Substitutions in a nanobody against an ArsR family regulator

The target is an ArsR family transcriptional regulator from Hyphomicrobiales, or possibly one domain of it: MADPTRRTIFEKLAAGSMNASALREGMEISQPAMSQHLGVLRVAGLVREERRGRFVNYEVDPEGLALIAQWLAKYRAYWPARMEALKLLLKDMDQ

The starting nanobody is: QVQLQESGGGLVQAGGSLRLSCAASGNIRAILAMGWYRQAPGKEREFVASILILDIIDYADSVKGRFTISRDNAKNTVYLQMNSLKPEDTAVYYCAVLVLERGRGNEPHLYWGQGTQVTVSS

A model of the two together, with the target as the first chain:
């Protein structure tokens, strides 16, 4: 609980789409916990599924991330410093 | 419709510790951000700590190293562990949660808790 697990998952997916097993490599996280984190990211619109037969790959959803960043900017008075961190993440995805 | 339940405030001696909790319930599709703010008498409400959906964490300079924000995703609950408390930390602490609700597309809404009093005596 004390680590940035969802940030790590998202950063791995930003580097390239992959399935849940590949995401777990190098992480000490159970398969149910990974599935829960991916679910949270998917319903928030930050990642999307790409089905290839029986396999499910995950990838970042740049449109969902941009929309959420716009809403966080609207509430900037409450989250001023967090917007800079999110903008840097979005900028890295554009490269 | 989202409800926030705050707990964990109280009176503590300087140097002591408290842990605040804020549980969100109701029509929640996703929580984009959770955070803590505080307001001392005669002062403006100020930012304390936040944790975003991507585990991006930030703290006000005045609490760095003493306060730790965390969350329990299964319970939609955010915590603030407050250590090495000082009289200057005395304030009403407010939970703030930015939520995407089911059936409202991608338009989030900001909810505030009712506040919990933290009093640090010397």
């Amino acid at each position: 609980m004390a680590d940035p697990t969802r940030r790590t998952i998202f950063e791995k997916l930003a580097a390239g789409s992959m399935n849940a097993s590949a995401l777990r490599e190098g992480m000490e996280i159970s398969q149910p916990a990974m599935s829960q984190h991916l679910g949270v990211l998917r319903v928030a619109g930050l990642v999307r599924e790409e089905r290839r037969g029986r396999f499910v790959n995950y990838e970042v959803d740049p449109e969902g991330l941009a929309l959420i960043a716009q809403w966080l900017a609207k509430y900037r008075a409450y989250w001023p410093a967090r917007m800079e961190a999110l903008k840097l993440l979005l900028k890295d995805m554009d490269q | 419709q989202v409800q926030l339940q705050e707990s964990g405030g109280g009176l503590v001696q300087a140097g002591g510790s408290l842990r605040l909790s804020c549980a969100a319930s109701g029509n929640i599709r996703a929580i984009l951000a959770m955070g803590w703010y505080r307001q001392a008498p005669g002062k403006e409400r100020e930012f304390v700590a936040s944790i975003l959906i991507l585990d991006i964490i930030d703290y006000a300079d005045s609490v760095k190293g003493r306060f730790t924000i965390s969350r329990d995703n299964a319970k939609n609950t955010v915590y603030l562990q407050m250590n090495s408390l000082k009289p200057e930390d005395t304030a009403v602490y407010y939970c703030a949660v930015l939520v995407l609700e089911r059936g409202r597309g991608n338009e989030p809404h900001l909810y505030w808790g009712q506040g919990t009093q933290v009093t640090v005596s010397s």

The site is mostly helical. It includes target Arg6, Arg7 and Phe10, a stretch from Val40 to the loop residue Leu46, and another from Leu67 to Trp79 that is rich in aromatic side chains. Numbering is sequential along each chain, not by an antibody scheme. All structures and binding effects here are predicted, and none is measured. Each design adds nanobody substitutions to the best so far, called the template.

What happens with D58N, L98P and L100V together? Asp58 in CDR2 forms a salt bridge with target Arg82. In CDR3, Leu98 lies against target Leu72 and Tyr75, while Leu100 grazes Ala44.

Result: The design is inferior by the score and has no reliable pose. Losing the charge pair or forcing proline into the loop could each contribute.

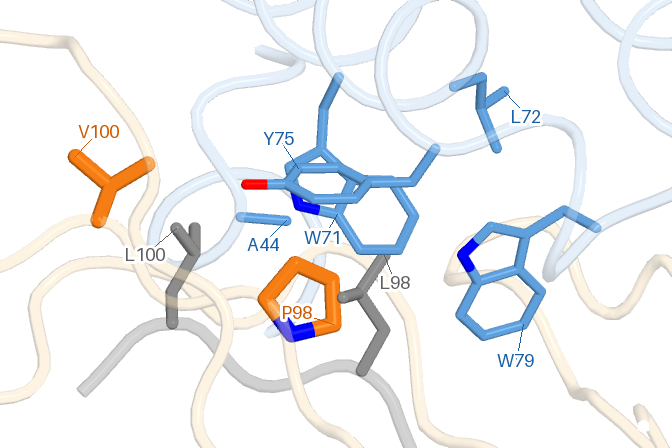
L98P and L100V near target Ala44, Leu72 and Tyr75, with old side chains gray, new ones orange and target residues blue. Here and below, any dashes link polar atoms that lie close in one sampled model; the discussion ignores those that don't recur across predictions.

How does L98R fare alone, replacing the leucine that touches target Leu72 and Tyr75?

Result: The predicted effect is negative, and the nanobody cannot be placed with confidence. A long, charged side chain probably suits this hydrophobic patch poorly.

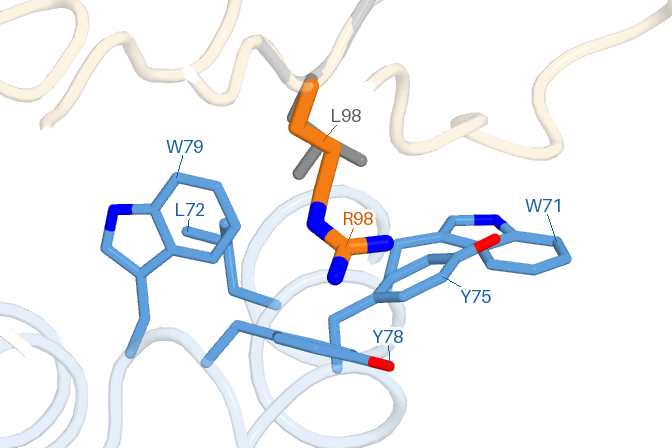
L98R, laid onto the earlier design's pose, near target Leu72, Tyr75 and Trp79.

What does I53D do? Ile53 in CDR2 rests on target Val40 and Leu46, and its backbone hydrogen-bonds to target Arg6.

Result: The substitution is computed to be unfavorable, with no dependable pose. Aspartate would give up nonpolar contact and put a charge between aliphatic side chains, a likely cost.

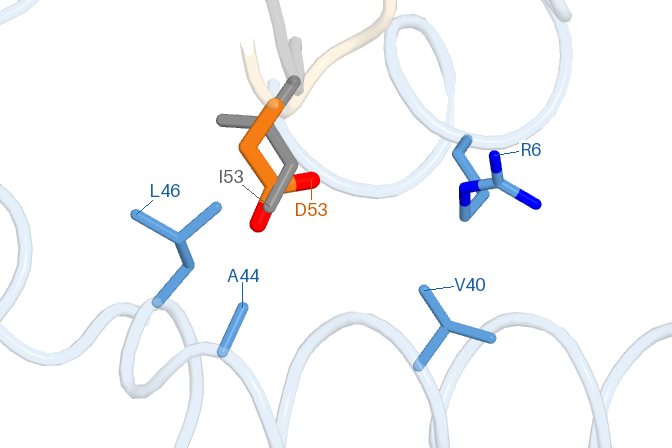
I53D beside target Arg6, Val40 and Leu46.

How do A33V and I53Q compare with the template? Ala33 in CDR1 touches target Trp79, and Ile53 covers target Val40 and Leu46.

Result: This pair is inferior by the score, and its placement is uncertain. Another polar residue at 53 may be responsible, although the larger valine at 33 cannot be excluded.

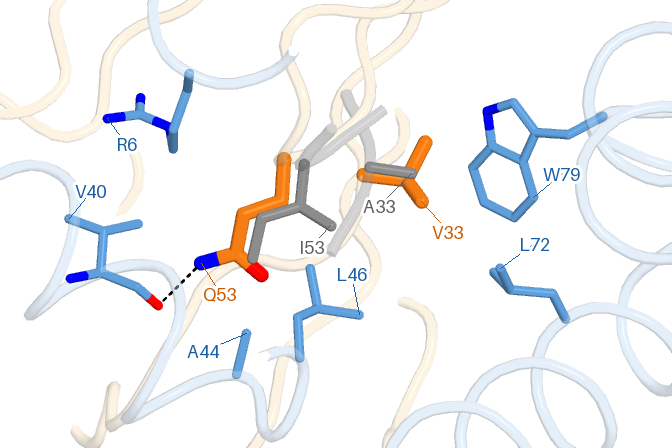
I53Q and A33V with target Val40, Leu46 and Trp79.

What follows from A30Q with D58R? Ala30 in CDR1 sits against target Ala44, and Asp58 pairs with target Arg82.

Result: The predicted effect is negative, and no trustworthy pose emerges. Arginine would turn an attraction into repulsion, and glutamine may crowd a close contact, but neither is tested alone.

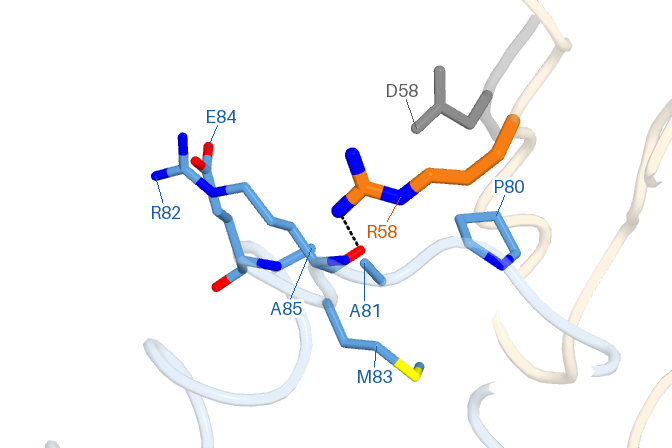
D58R near target Pro80, Arg82 and Glu84.

What about L52D with L98I? Leu52 in CDR2 has no stable contact with the target, while Leu98 meets target Leu72 and Tyr75.

Result: The design is superior by the score and becomes the template. Ile98 packs against target Trp71, Tyr75 and Trp79, and Asp52 only brushes Trp71, Arg82 and Leu86. Nanobody Pro108 gains packing with target Tyr75, while nanobody Leu32 leaves target Ile68. Isoleucine may fit the aromatic cluster better while staying hydrophobic, though the gain belongs to the pair.

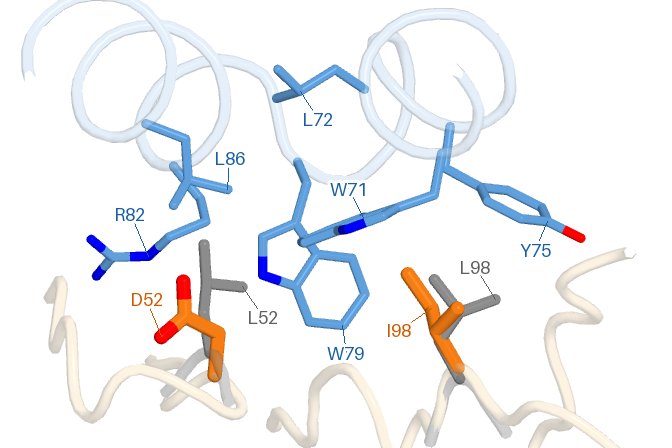
L98I and L52D among target Trp71, Tyr75, Trp79 and Arg82.

What is the effect of L110F? Leu110 in CDR3 contacts target Tyr75 and Tyr78, with a backbone hydrogen bond to Tyr75.

Result: It is computed to be unfavorable. Phe110 reaches target Trp79 as well as both tyrosines, but the hydrogen bond disappears and framework Trp112 loses its contact with target Tyr78. The larger ring seems to disturb the packing around it.

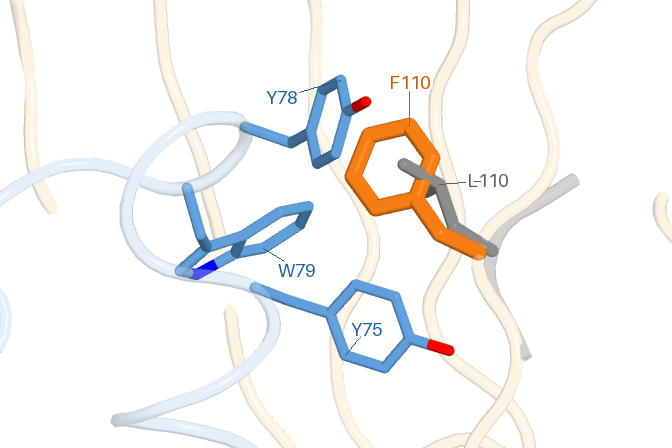
L110F against target Tyr75, Tyr78 and Trp79.

How do L54F, D55E and H109I act together? In CDR2, Leu54 touches target Phe10 and shares a backbone hydrogen bond with Arg7, while Asp55 lies against target Arg6 and bonds to its backbone. His109 in CDR3 skims target Tyr75.

Result: The predicted effect is positive, and all three enter the template. Phe54 keeps the backbone bond and contacts target Arg7, Phe10, Leu41, Leu46, Ile68 and Leu86. Glu55 adds a salt bridge to target Arg6 and a bond to the Thr5 backbone, although framework Asn73 loses its bond to Arg6. Ile109 remains peripheral. A better-filled hydrophobic pocket and a longer-reaching acid are plausible causes, but their shares are unknown.

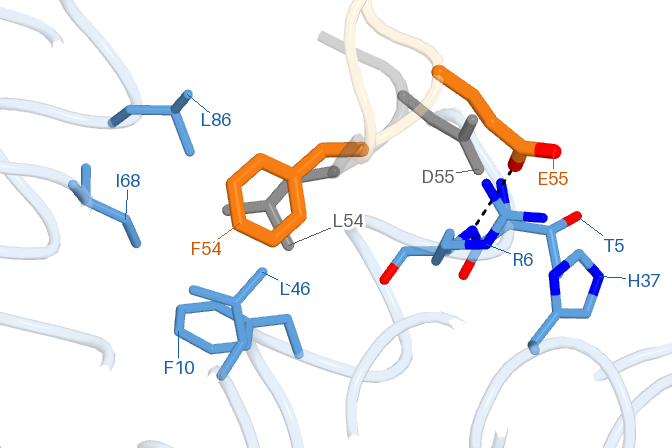
L54F and D55E with target Thr5, Arg6, Phe10, Leu46 and Ile68.

What does P108N change? Pro108 in CDR3 nestles against target Leu67, Gln70, Trp71 and Tyr75, and its backbone bonds to Lys74 and Tyr75.

Result: By the score, the design is inferior. Asn108 keeps the backbone bonds but packs only against target Tyr75. Proline's ring probably supplies both nonpolar surface and loop stiffness.

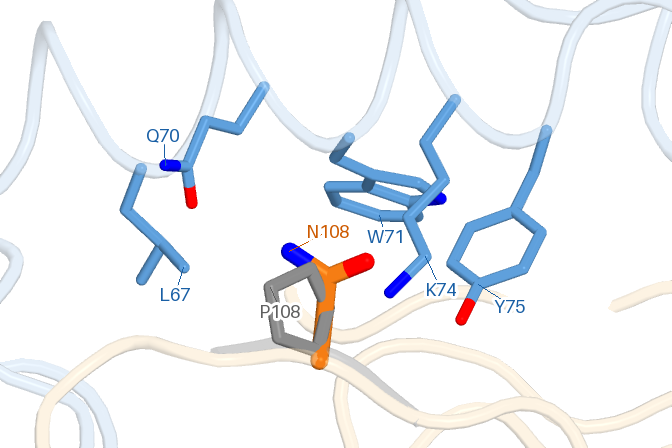
P108N near target Leu67, Gln70, Trp71, Lys74 and Tyr75.

What comes of I56L, N106L and L110P? Ile56 in CDR2 touches target Arg7, Asn106 in CDR3 touches target Leu67, and Leu110 contacts target Tyr75 and Tyr78.

Result: The combination is computed to be strongly unfavorable, with no credible pose. Proline has no amide hydrogen and might disrupt the backbone bond from position 110 to target Tyr75, but the cause is unresolved.

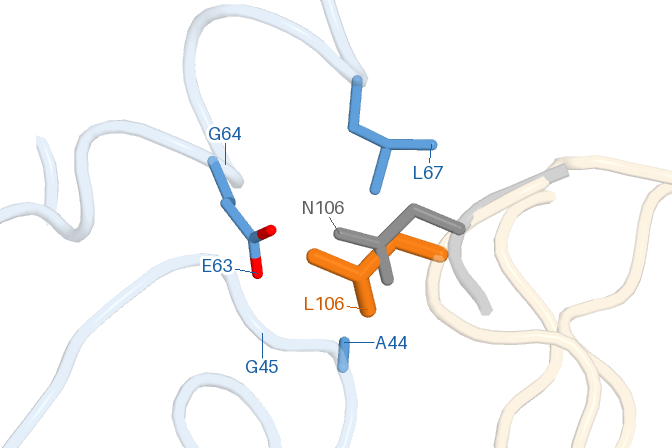
N106L near target Ala44, Glu63 and Leu67.

How does F54Y fare? Phe54 is surrounded by target Arg7, Phe10, Leu41, Leu46, Ile68 and Leu86.

Result: The predicted effect is large and negative, and the pose becomes unreliable. Tyrosine adds only a hydroxyl, which suggests that this mostly nonpolar pocket lacks either room or a hydrogen-bond partner for it.

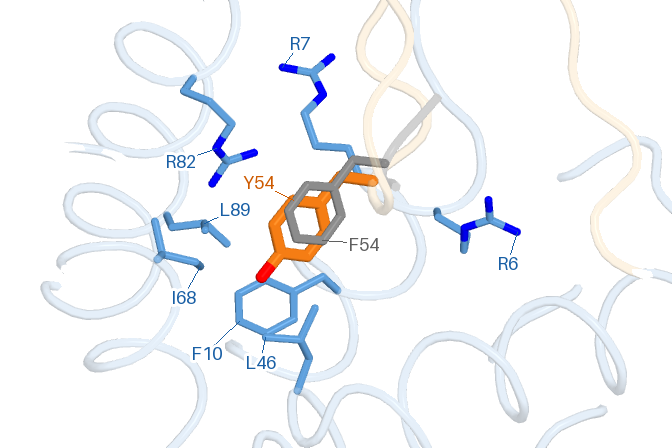
F54Y with target Arg7, Phe10, Leu46 and Ile68.

What happens with A33D, where the alanine now touches target Trp71 and Trp79?

Result: The design is about level by the score and is not kept. Asp33 retains both contacts and forms a salt bridge with target Arg82, which nanobody Ser50 and Asp52 also engage. Meanwhile nanobody Asp58, Ile98 and Pro108 each lose some packing, so gains and losses may cancel.

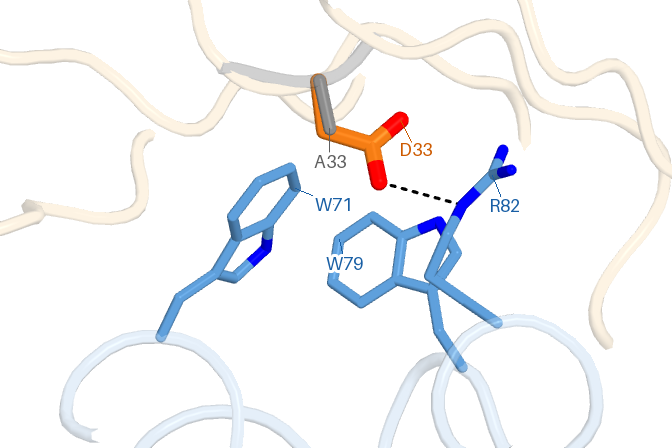
A33D beside target Trp71, Trp79 and Arg82.

What does I56L do by itself, replacing the isoleucine against target Arg7?

Result: The predicted effect is roughly neutral, and the template stays. Leu56 makes only glancing contact with target Arg7, Arg82 and Ala85. Isoleucine's packing appears to matter little, which points to N106L, L110P or the combination for the earlier large drop.

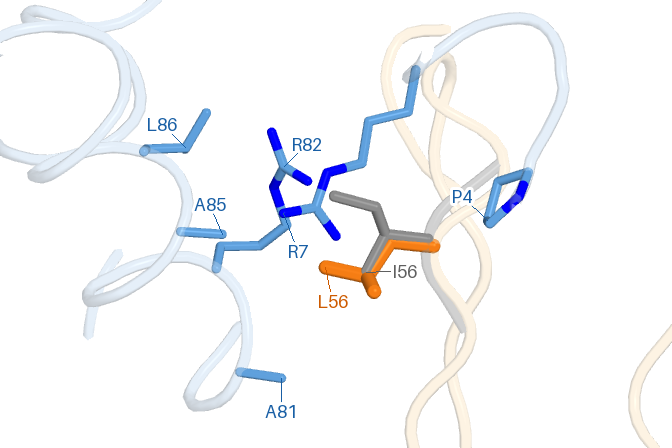
I56L near target Arg7, Arg82 and Ala85.

How do G35P, I53F and I56D fare as a set? Gly35, at the end of CDR1, grazes target Trp79. Ile53 rests on target Val40 and Leu46, and Ile56 on target Arg7.

Result: The design is far inferior by the score. Pro35 makes no lasting contact, Phe53 extends to target Leu41 and Ala44, and Asp56 forms salt bridges with target Arg7 and Arg82. However, nanobody Phe54 loses its backbone bond to Arg7, and nanobody Leu32 and Asp52 leave target Leu67 and Trp71, respectively. The contacts alone do not explain so large a drop; proline may strain the nanobody's strand, or the new ring may displace CDR2.

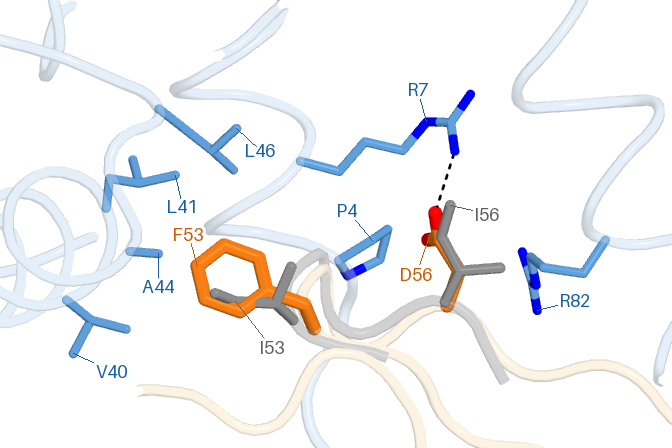
I53F and I56D with target Arg7, Val40, Leu46 and Arg82.

What about E55K with D58N? Glu55 forms a salt bridge with target Arg6 and bonds to the Thr5 and Arg6 backbone. Asp58 touches target Pro80 and pairs with Arg82.

Result: The pair is computed to be highly unfavorable, leaving no dependable pose. Removing both acids and placing lysine beside target Arg6 probably spoils the charge match.

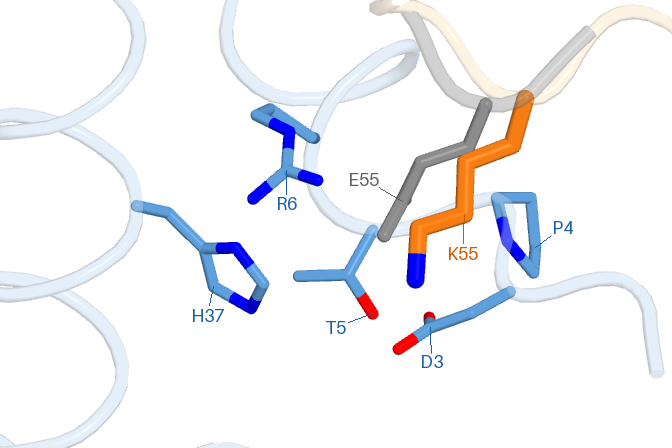
E55K near target Pro4, Thr5 and Arg6.

What does I56Q bring to the position where isoleucine lies against target Arg7?

Result: The predicted effect is positive, making this the new template. Gln56 hydrogen-bonds to target Arg7 and packs against Pro4, although nanobody Glu55 loses its bond to target Thr5. The amide likely suits the arginine because it can accept a hydrogen bond, as isoleucine and leucine side chains cannot.

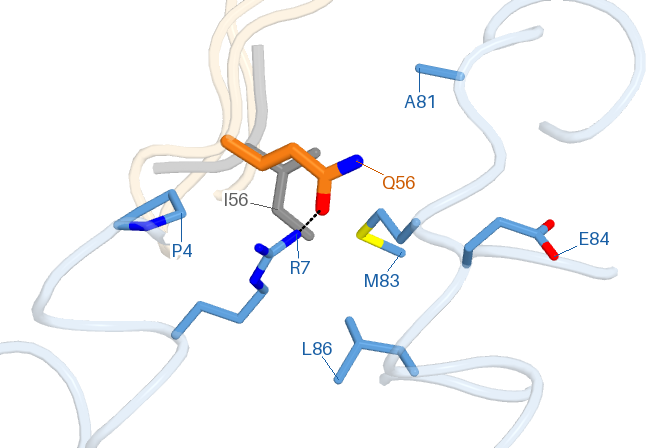
I56Q with target Pro4 and Arg7.

How does A33D behave alongside I51D? Ala33 touches target Trp71 and Trp79, while Ile51 in CDR2 has no persistent target contact.

Result: The design is superior by the score, and both substitutions are kept. Asp33 only skims target Trp71, and Asp51 makes no regular contact. Nanobody Ser50 and Phe54 lose packing with target Trp79 and Leu86, respectively. These contacts do not explain the gain. A33D was neutral on an earlier template, so I51D may matter, but it is not tested alone.

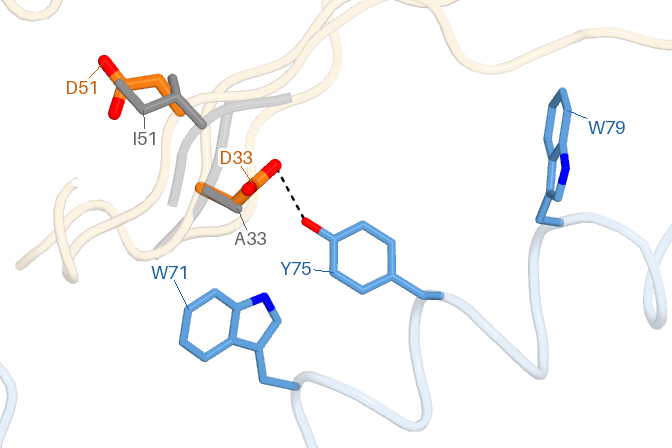
A33D and I51D with target Trp71, Tyr75 and Trp79.

What follows from D33N with L110V? Asp33 lightly touches target Trp71, and Leu110 rests on target Tyr78.

Result: The pair is computed to be unfavorable and is dropped. Asn33 packs against target Trp79, and Val110 against Tyr75 and Tyr78. Nanobody Arg29, Leu32 and Asp52 lose contacts with target Ala44, Leu67 and Trp71, respectively, suggesting a shift that cannot be assigned to either substitution.

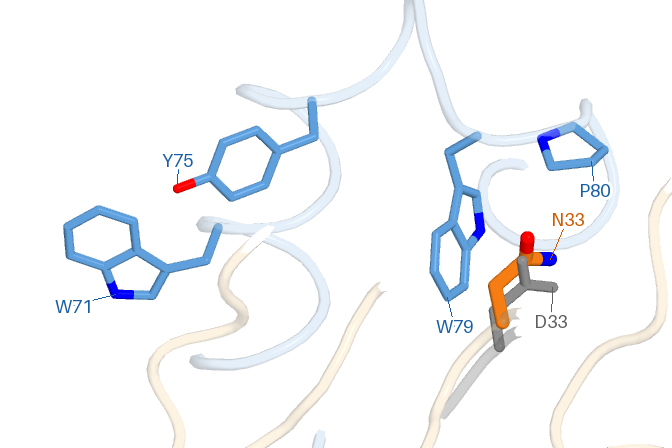
D33N near target Trp71, Tyr75 and Trp79.

The best design carries A33D, I51D, L52D, L54F, D55E, I56Q, L98I and H109I. It is far superior to the start by the score, and its interface is predicted with confidence. Its sequence is: QVQLQESGGGLVQAGGSLRLSCAASGNIRAILDMGWYRQAPGKEREFVASDDIFEQIDYADSVKGRFTISRDNAKNTVYLQMNSLKPEDTAVYYCAVIVLERGRGNEPILYWGQGTQVTVSS

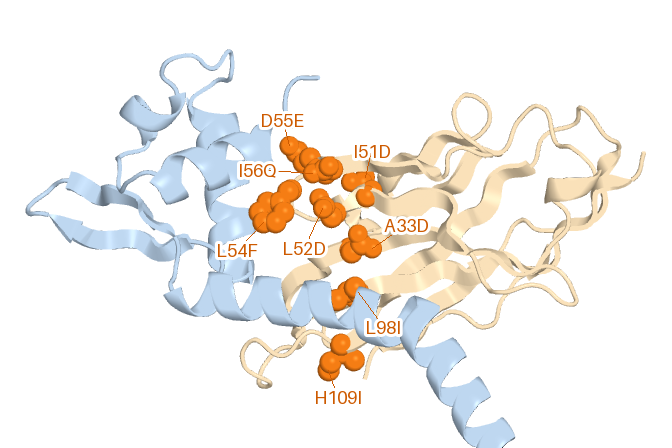
The final complex, with the target pale blue, the nanobody pale orange and side chains that differ from the start as orange spheres.

Against this target, the predictions favor hydrophobic contacts bordered by partners for its arginines. In CDR2, Ile53 covers target Val40 and Leu46, and Phe54 fits against Phe10, Leu41 and Leu46, while their backbones bond to Arg6 and Arg7. Nearby, the favored side chains are glutamate at 55 for target Arg6 and glutamine at 56 near Arg7, though the glutamine's hydrogen bond does not persist in the final model. Every design replacing Asp58 fares worse, but none changes it alone.

In CDR3, the predictions favor aliphatic side chains against the target's aromatic helix, with Ile98 on Trp71 and Tyr75 and Leu110 on Tyr78, plus proline at 108. Framework Tyr37 and Trp112 meet target Trp79 and Tyr78, and CDR1 Arg29 bonds to the backbone of target Val43 and Ala44.

The clearest things to avoid, by these predictions, are aspartate at 53, tyrosine at 54, arginine at 98, asparagine at 108 and phenylalanine at 110. New prolines and basic replacements for the CDR2 acids also look risky, although they appear only in combinations.